The target is a PEP-CTERM protein-sorting domain-containing protein from Pseudoduganella.

Target sequence: MKNLLRNTIAATLLLAGVIQHASADIVTVTGDTTFGPTFIPPGLWGSEPDPSSTPVGYQAFDIVTGPGPSEFNWENSFMTSCEFNCVTYLYSGPFNPDDSRTNVMTISDNVYHFSYMQTFLEPGKHYTFVVTGYGDGDVGAFSITGGSTGSISISPVPEPSAGLMLLGGLAGIGALARRRARRTAQLS

Starting binder sequence: QNFFSFDDFDDEIVEAIEDIIKEFADNGQIPPDDAEEALEMVENGEDLDEVFPRILRSKFEYALALQQ

In silico complex, binder last:
């Protein structure tokens, strides 16, 4: 008699726990590329950048998802709106701004100030989501809304410290001068 | 105050967002009533920070419900 009551109570608690676990996760994060670092994005389908390509401002975000209730629910979506003509990229591992083809898994292109991306992410794996401009001078504020049938986390990749940015600025002026024959010629 | 409202975008961007909402409904990814609500929000110039979470929540909650 007492064992039947315990089994009934345990079954009820298990069902309640399962119901509470099945919920979608939606997050919104904002950023700004105006004073951020630059890189040269990959070409179409992850090809070599066009030789005339110029560096564009970007901001990178670490993405981690949790498992959905089944393997068919690993779908994730990102909707990004920008004050500028923006493009978004997804990387399936370490993002290297000096070699933007490594690990790129770009899903879709966009209508100017709006980017939509639908993809399937392995739970627990780190991806990098990059918001950037279509061309030189395409920088500004943006908002990312991400969604998943499991958990989803969108976190800015840490930027260099203010002291490192000052030292990097002096070194960056030198590096920019070496790279910037193209950029300076474009601005003139 | 939100930086991104439909009052701040060209008609081309509004149309692209509406086309995605309609595609989600046509493909059975969101309920038709949720699509109508989201389209109305877009047409009324509501903030994208309200519209996008509404659309994605509908999509993924619907996906979860269809598996149960």
């Amino acid at each position: 008699m007492k064992n039947l009551l315990r089994n009934t109570i345990a079954a009820t608690l298990l069902l309640a726990g399962v119901i509470q676990h099945a919920s979608a996760d939606i997050v919104t994060v904002t950023g700004d590329t105006t004073f951020g670092p630059t890189f040269i994005p990959p070409g179409l389908w992850g090809s070599e950048p066009d030789p005339s390509s110029t560096p564009v401002g970007y901001q990178a975000f670490d993405i981690v998802t949790g498992p959905g209730p089944s393997e068919f629910n690993w779908e994730n979506s990102f909707m990004t709106s920008c004050e500028f003509n923006c493009v978004t990229y997804l990387y399936s591992g370490p993002f290297n701004p000096d070699d933007s083809r490594t690990n790129v898994m770009t899903i879709s292109d966009n209508v100017y100030h709006f980017s939509y991306m639908q993809t399937f992410l392995e739970p627990g794996k780190h991806y990098t989501f990059v918001v950037t401009g279509y061309g030189d001078g395409d920088v500004g504020a943006f908002s990312i809304t991400g969604g998943s049938t499991g958990s989803i986390s969108i976190s800015p990749v840490p930027e260099p410290s203010a002291g490192l940015m000052l030292l990097g600025g002096l070194a960056g002026i030198g590096a920019l001068a070496r790279r910037r024959a193209r950029r300076t010629a474009q601005l003139s | 105050q939100n930086f991104f409202s439909f009052d701040d975008f060209d008609d081309e961007i509004v149309e692209a967002i509406e086309d995605i909402i309609k595609e989600f409904a046509d493909n059975g990814q969101i309920p038709p009533d949720d699509a109508e609500e989201a389209l109305e929000m877009v047409e009324n110039g509501e903030d994208l920070d309200e519209v996008f979470p509404r659309i994605l929540r509908s999509k993924f909650e619907y996906a979860l419900a269809l598996q149960q």

All structures and binding effects described here are model predictions, not experimental measurements.

## Trial 1: F4I and I17N

Changing the starting binder by F4I and I17N is predicted to weaken binding greatly. In the binder's N-terminal loop, F4 lies against target residues S81, C82, E83 and A141 to S143, whereas I4 finds no lasting partner. In helix 1, I17 rests on the target's F114, which N17 only grazes. A polar amide is a poor match for an aromatic ring and may account for the loss, but the two effects cannot be separated. The starting sequence remains the working design.

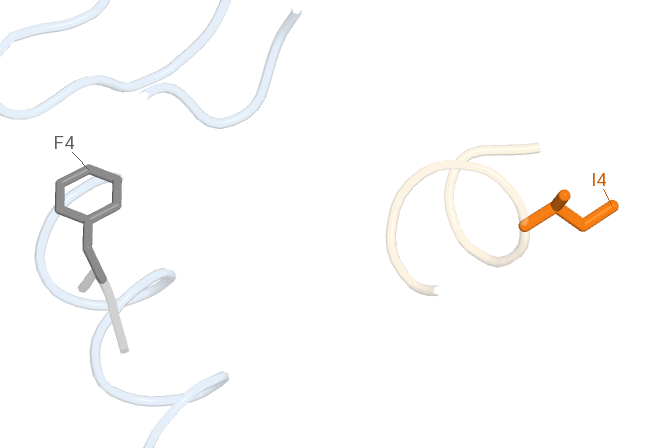
F4I, with the old binder laid onto the new pose, the old side chain gray and the new one orange; target residues, blue in close-ups, are too distant to appear. Each close-up shows one of several predicted models, with close polar atoms joined by dashes; the text goes by what most predictions agree on, which may be fewer bonds.

## Trial 2: L56Y and L64Y

With L56Y and L64Y, both in helix 3, the design ranks far lower. Binder L56 normally sits against the target's S77, M79, T145 and G146, and L64 against its S23, A24, P69 and T149. The variant cannot be placed reliably, so its contacts are unknown. Tyrosine may be too bulky for one or both sites, and the leucines stay.

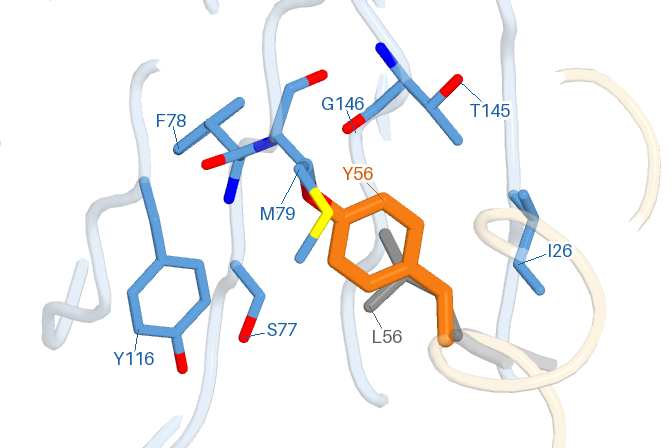
L56Y beside target residues including S77, M79, T145 and G146.

## Trial 3: E12R and F52W

The modelled interface deteriorates sharply with E12R and F52W, and neither is kept. In helix 1, E12 contacts the target's V111 and Y112, while the oppositely charged R12 only brushes V111. In helix 3, W52 retains the target's M79 and F114 but trades T145 for Y116. Binder D49 also loses its hydrogen bond to target S143, and binder L56 loses target S77 and M79, suggesting that the larger ring displaces its helix.

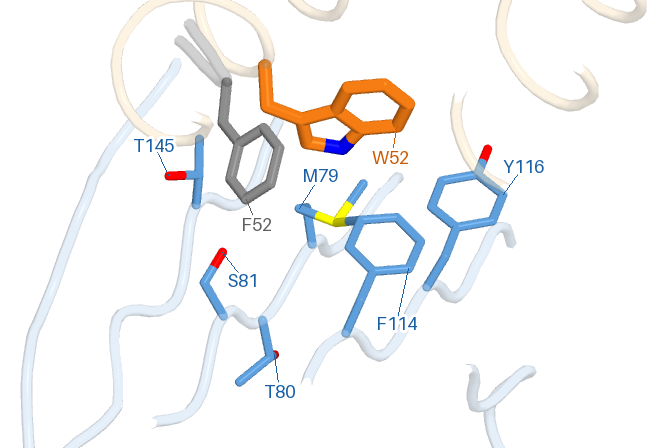
F52W among target residues including M79, F114, Y116 and T145.

## Trial 4: F4P and S5T

The loop changes F4P and S5T are predicted to strengthen binding, and both enter the working design. The contacts do not explain the gain: P4 gives up the phenylalanine's broad footprint and merely skims the target's E83, while neither serine nor threonine at binder position 5 engages the target steadily. Since F4 can be spared here, I17N becomes the likelier cause of the loss in trial 1.

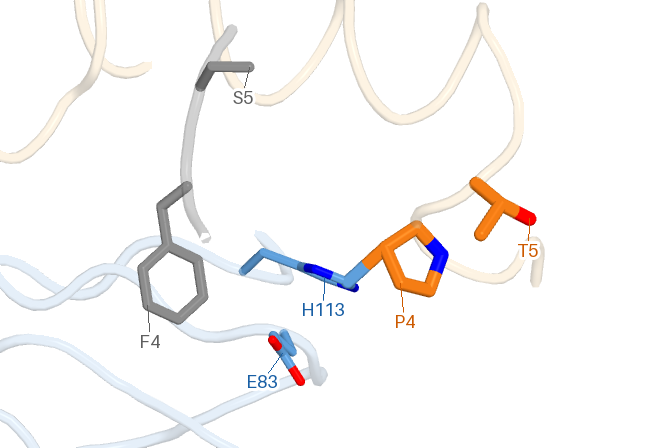
F4P and S5T near target E83 and H113, with the old binder laid onto the new pose.

## Trial 5: L56R and A65D

Together, L56R and A65D in helix 3 are predicted to be highly damaging, and the working design stands. No dependable binding arrangement emerges. Binder A65 has no stable contact to lose, whereas L56 lies at the heart of the interface, on the target's M79 and T145. As with tyrosine, a larger and more polar side chain may not fit there, although the aspartate could also unsettle the helix.

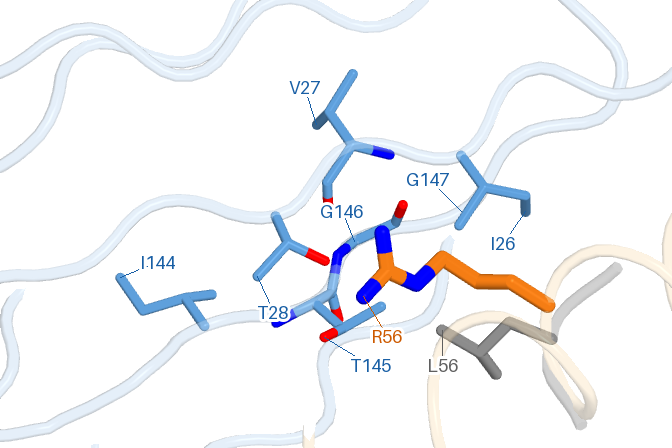
L56R, laid onto the earlier design's pose, near target residues including I26, T145 and G146.

## Trial 6: I20L and K59V

The modelled interface improves with I20L and K59V, and both are carried forward. In helix 1, L20 keeps the isoleucine's contacts with the target's F114 and Y116. In helix 3, K59 hydrogen-bonds to the target's S77, Y116 and Q118, whereas V59 gives up those bonds and meets its W74. Binder Q29 now hydrogen-bonds to target Q118, binder F24 shifts from target Y116 to Q118, and binder E61 loses its bond to the backbone of target A24. The lysine's bonds may not repay the cost of shielding its charge from water, but neither change is tested alone.

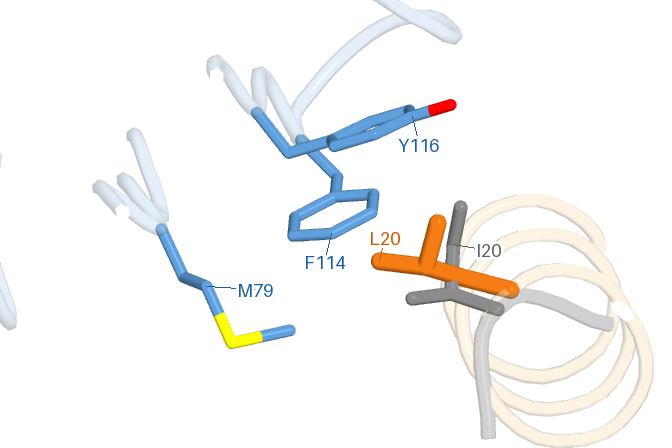
I20L beside target M79, F114 and Y116.

## Trial 7: I13T and F52L

The variant carrying I13T and F52L ranks lower and is set aside. In helix 1, I13 leans on the target's H113, while T13 makes only faint contact along its V111 to F114 stretch. L52 reaches the same target residues as F52, namely M79, F114 and T145, though a smaller, nonaromatic side chain may cover them less fully. Either change could be responsible.

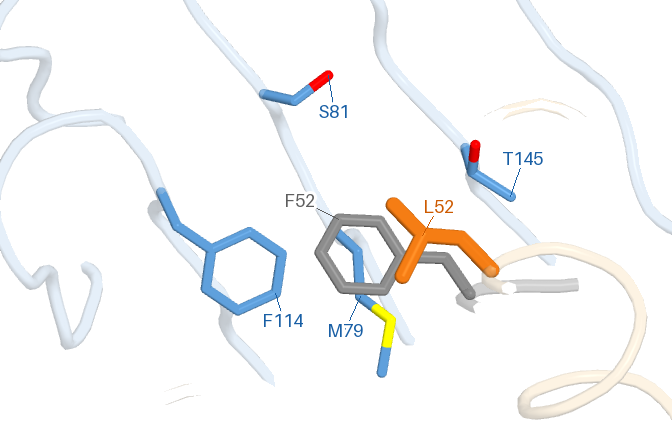
F52L beside target M79, S81, F114 and T145.

## Trial 8: I13T and F60M

Combining I13T with F60M is predicted to be advantageous, and both join the working design. Here T13 touches the target's H113 and hydrogen-bonds to its backbone, which isoleucine's side chain cannot do. In helix 3, M60 loses the target's I26 but keeps A24, E75, S77 and G147 to T149, a surface its flexible chain may follow well. Binder F3 also gains target C82, A141 and F142, part of the patch F4 once covered. The credit cannot be divided, but the result casts suspicion on F52L in trial 7.

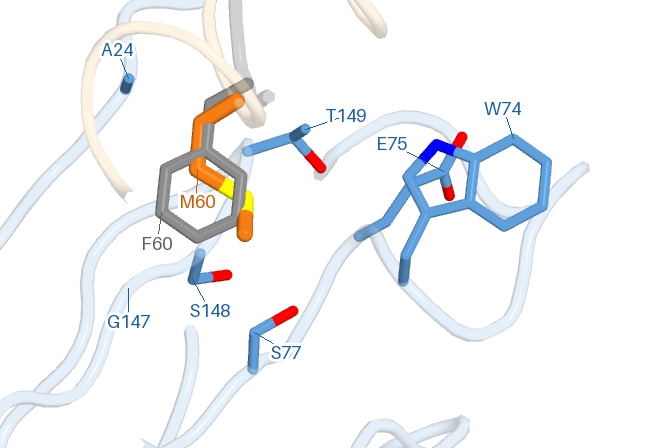
F60M among target residues including A24, E75, S77 and G147 to T149.

## Trial 9: F24K and P53L

Predicted binding weakens greatly with F24K and P53L, so both are dropped. In the working design, F24 of helix 1 contacts the target's Q118, and P53 of helix 3 its T145. The variant's position on the target is uncertain. Lysine puts a charge in place of a nonpolar ring, and leucine replaces a compact residue that constrains the backbone, so either could disturb the fit or the binder's fold.

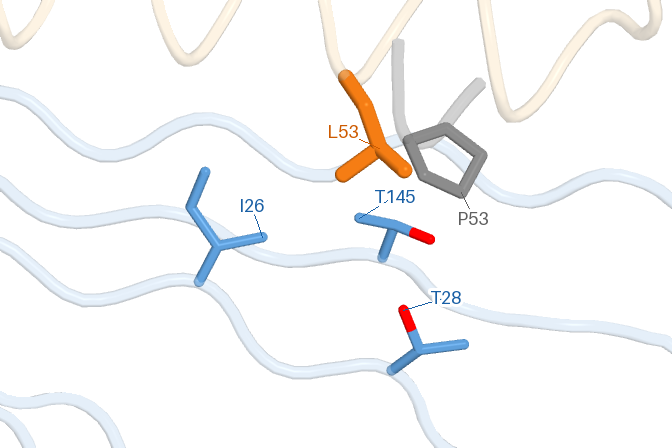
P53L near target I26, T28 and T145.

## Trial 10: F52L and M60L

With F52L and M60L the modelled interface deteriorates, and the working design is unchanged. L52 keeps the target's M79 and F114 but loses T145. L60 holds the target's A24 and G147 to T149 but no longer reaches E75 or S77, and binder Q67 loses its hydrogen bond to target E75. Both leucines seem to lack the reach of the residues they replace. F52L again accompanies a loss, though again with a second change.

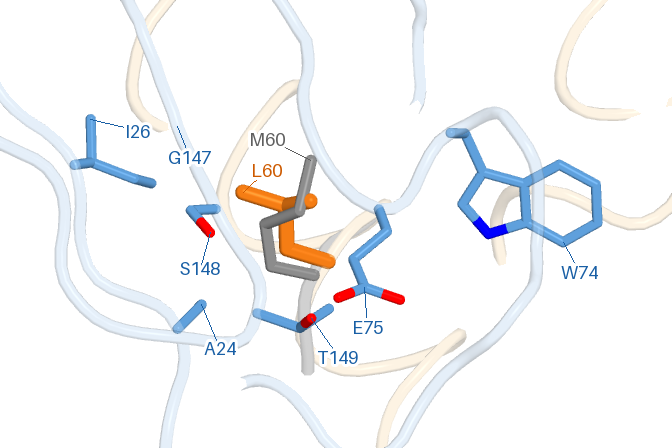
M60L near target residues including A24, E75 and G147 to T149.

## Trial 11: Q1F and E12L

The pair Q1F and E12L ranks far lower and is not adopted. Binder Q1, at the N-terminus, has no persistent target contact, while E12 lies against the target's Y112. No trustworthy complex is obtained, leaving the cause open. Both changes replace polar side chains with hydrophobic ones, which may be unfavorable at sites open to water.

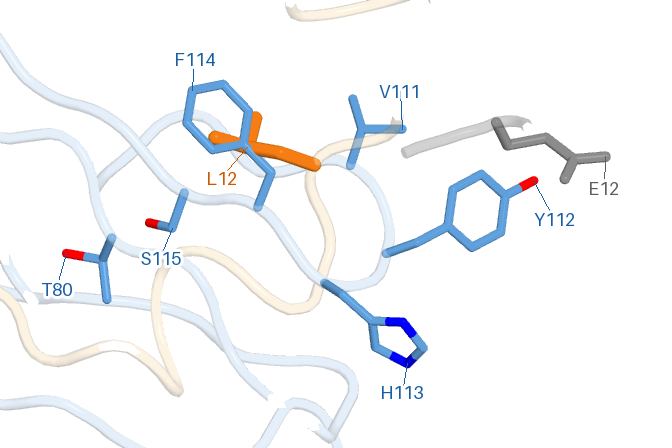
E12L, laid onto the earlier design's pose, near target residues including V111, Y112 and H113.

## Trial 12: R57K and M60Q

The helix 3 changes R57K and M60Q are predicted to be strongly damaging, and neither is retained. R57 rests against the target's I26, which the shorter K57 hardly reaches. Q60 hydrogen-bonds to the backbone of target D25 and S148 but loses methionine's contacts with E75, S77 and G147. Binder L64 also loses target A24 and T149. The new bonds apparently fail to compensate, and, as with L60, losing the target's E75 and S77 accompanies a poorer result.

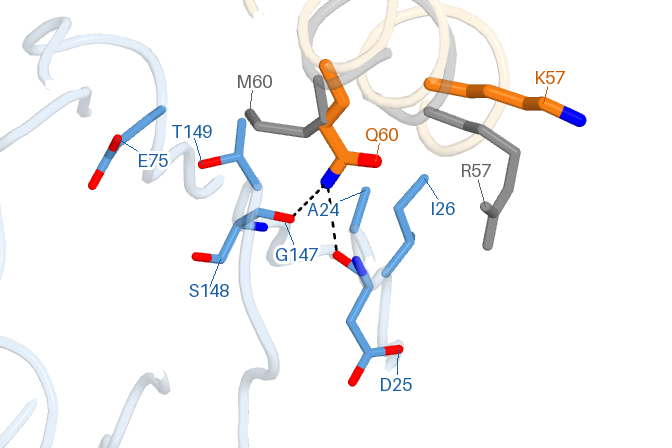
M60Q and R57K near target residues including D25, I26 and S148.

## Trial 13: A16V and A63L

Introducing A16V and A63L is predicted to weaken binding severely, so both alanines stay. A16 in helix 1 sits against the target's V111, and A63 in helix 3 lightly touches its W74, E75 and T149. The variant has no well-defined placement. One or both sites may have room only for a small side chain, and valine is also less suited to a helix than alanine.

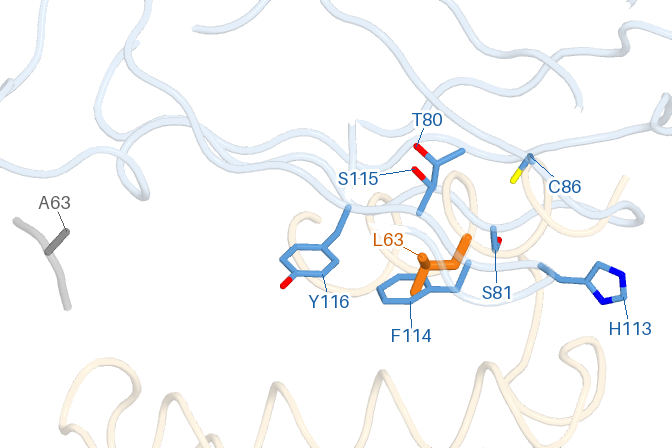
A63L, laid onto the earlier design's pose, with target residues including H113, F114 and Y116.

## Trial 14: L48Y and L64H

L48Y and L64H, both in helix 3, are predicted to be tolerated, ranking about level with the working design without replacing it. L48 only grazes the target's S81, whereas Y48 hydrogen-bonds to it and also contacts S143. H64 keeps the leucine's target partners except A22 and adds a hydrogen bond to the backbone of T149. These gains may be offset by binder F3 losing target S81 and C82, and binder Q67 losing its bond to target E75. Position 64 can evidently hold a ring, which makes L56Y the likelier problem in trial 2.

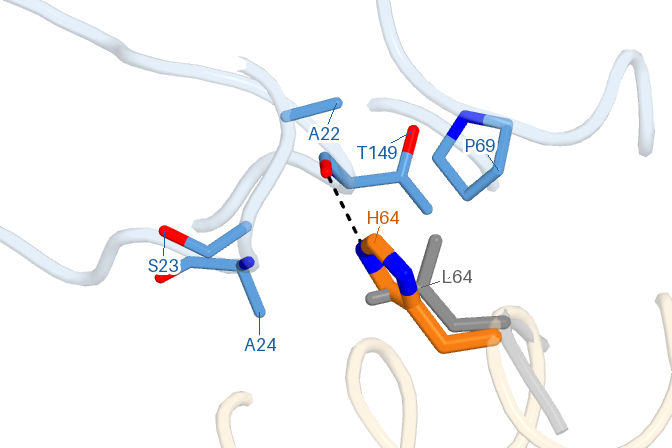
L64H beside target A22, S23, A24, P69 and T149.

## Trial 15: E12Y and T13L

With E12Y and T13L in helix 1, the design ranks far lower, and both are discarded. The changes remove the glutamate beside the target's Y112 and the hydroxyl that bonds to the backbone of its H113. The new contacts are unknown because the variant cannot be positioned with confidence. Isoleucine is accommodated at binder position 13 in earlier designs, so the missing hydroxyl seems an incomplete explanation. Every replacement of E12 accompanies a large loss, though never in isolation.

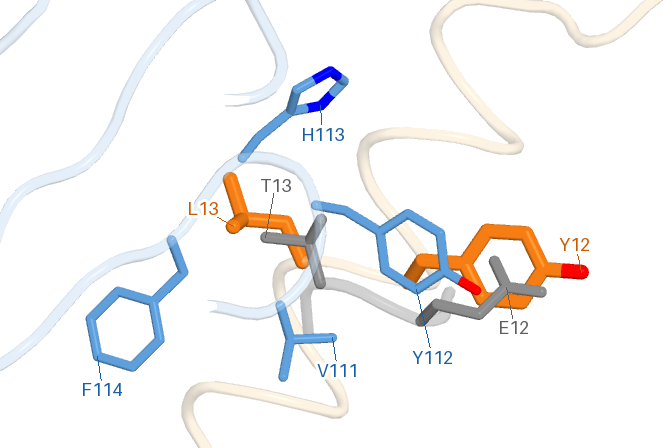
T13L and E12Y, laid onto the earlier design's pose, near target V111 to F114.

## The final design and what the predictions favor

The best design is that of trial 8, carrying F4P, S5T, I13T, I20L, K59V and F60M. It ranks far higher than the start, and its interface is predicted with confidence.

Final binder sequence: QNFPTFDDFDDETVEAIEDLIKEFADNGQIPPDDAEEALEMVENGEDLDEVFPRILRSVMEYALALQQ

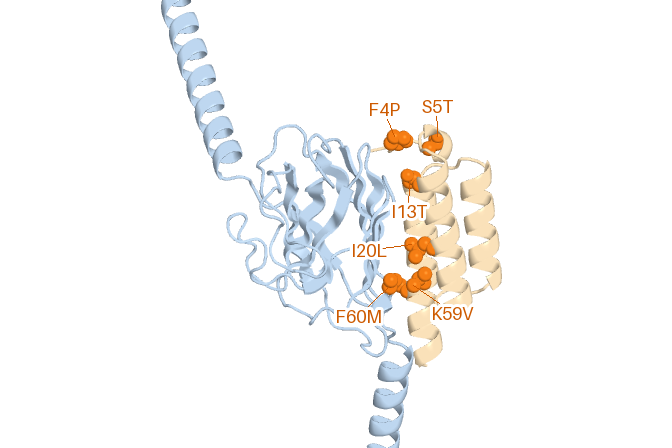
The final complex, with the target pale blue, the binder pale orange and side chains that differ from the start as orange spheres.

The predictions favor a largely nonpolar helix 3 across the target's strands, with the caveat that every change is tested in a pair. Binder position 52 suits phenylalanine against target M79, F114 and T145, and position 56 suits leucine against target S77, M79, T145 and G146. Position 60 favors methionine, spanning the target's A24, E75, S77 and G147 to T149. Binder P53 and R57 cover target T145 and I26, while position 64 accepts leucine or histidine near target P69 and T149.

In helix 1, the favored residues are a small A16 against target V111, nonpolar I17 and L20 on target F114, and F24 beside target Q118. Polar binder residues line the edges: E12 beside target Y112, D10 and T13 bonding to target H113, and Q29 and Q67 bonding to target Q118 and E75. In the N-terminal loop, F3 covers the target's S81, C82 and A141 to S143, and neither F4 nor K59 needs preserving.

The predictions argue against enlarging binder positions 16, 56 and 63, resizing F52, replacing E12, or placing polar side chains at 17, 24 and 60. Added hydrogen bonds do not appear to justify giving up a close nonpolar fit.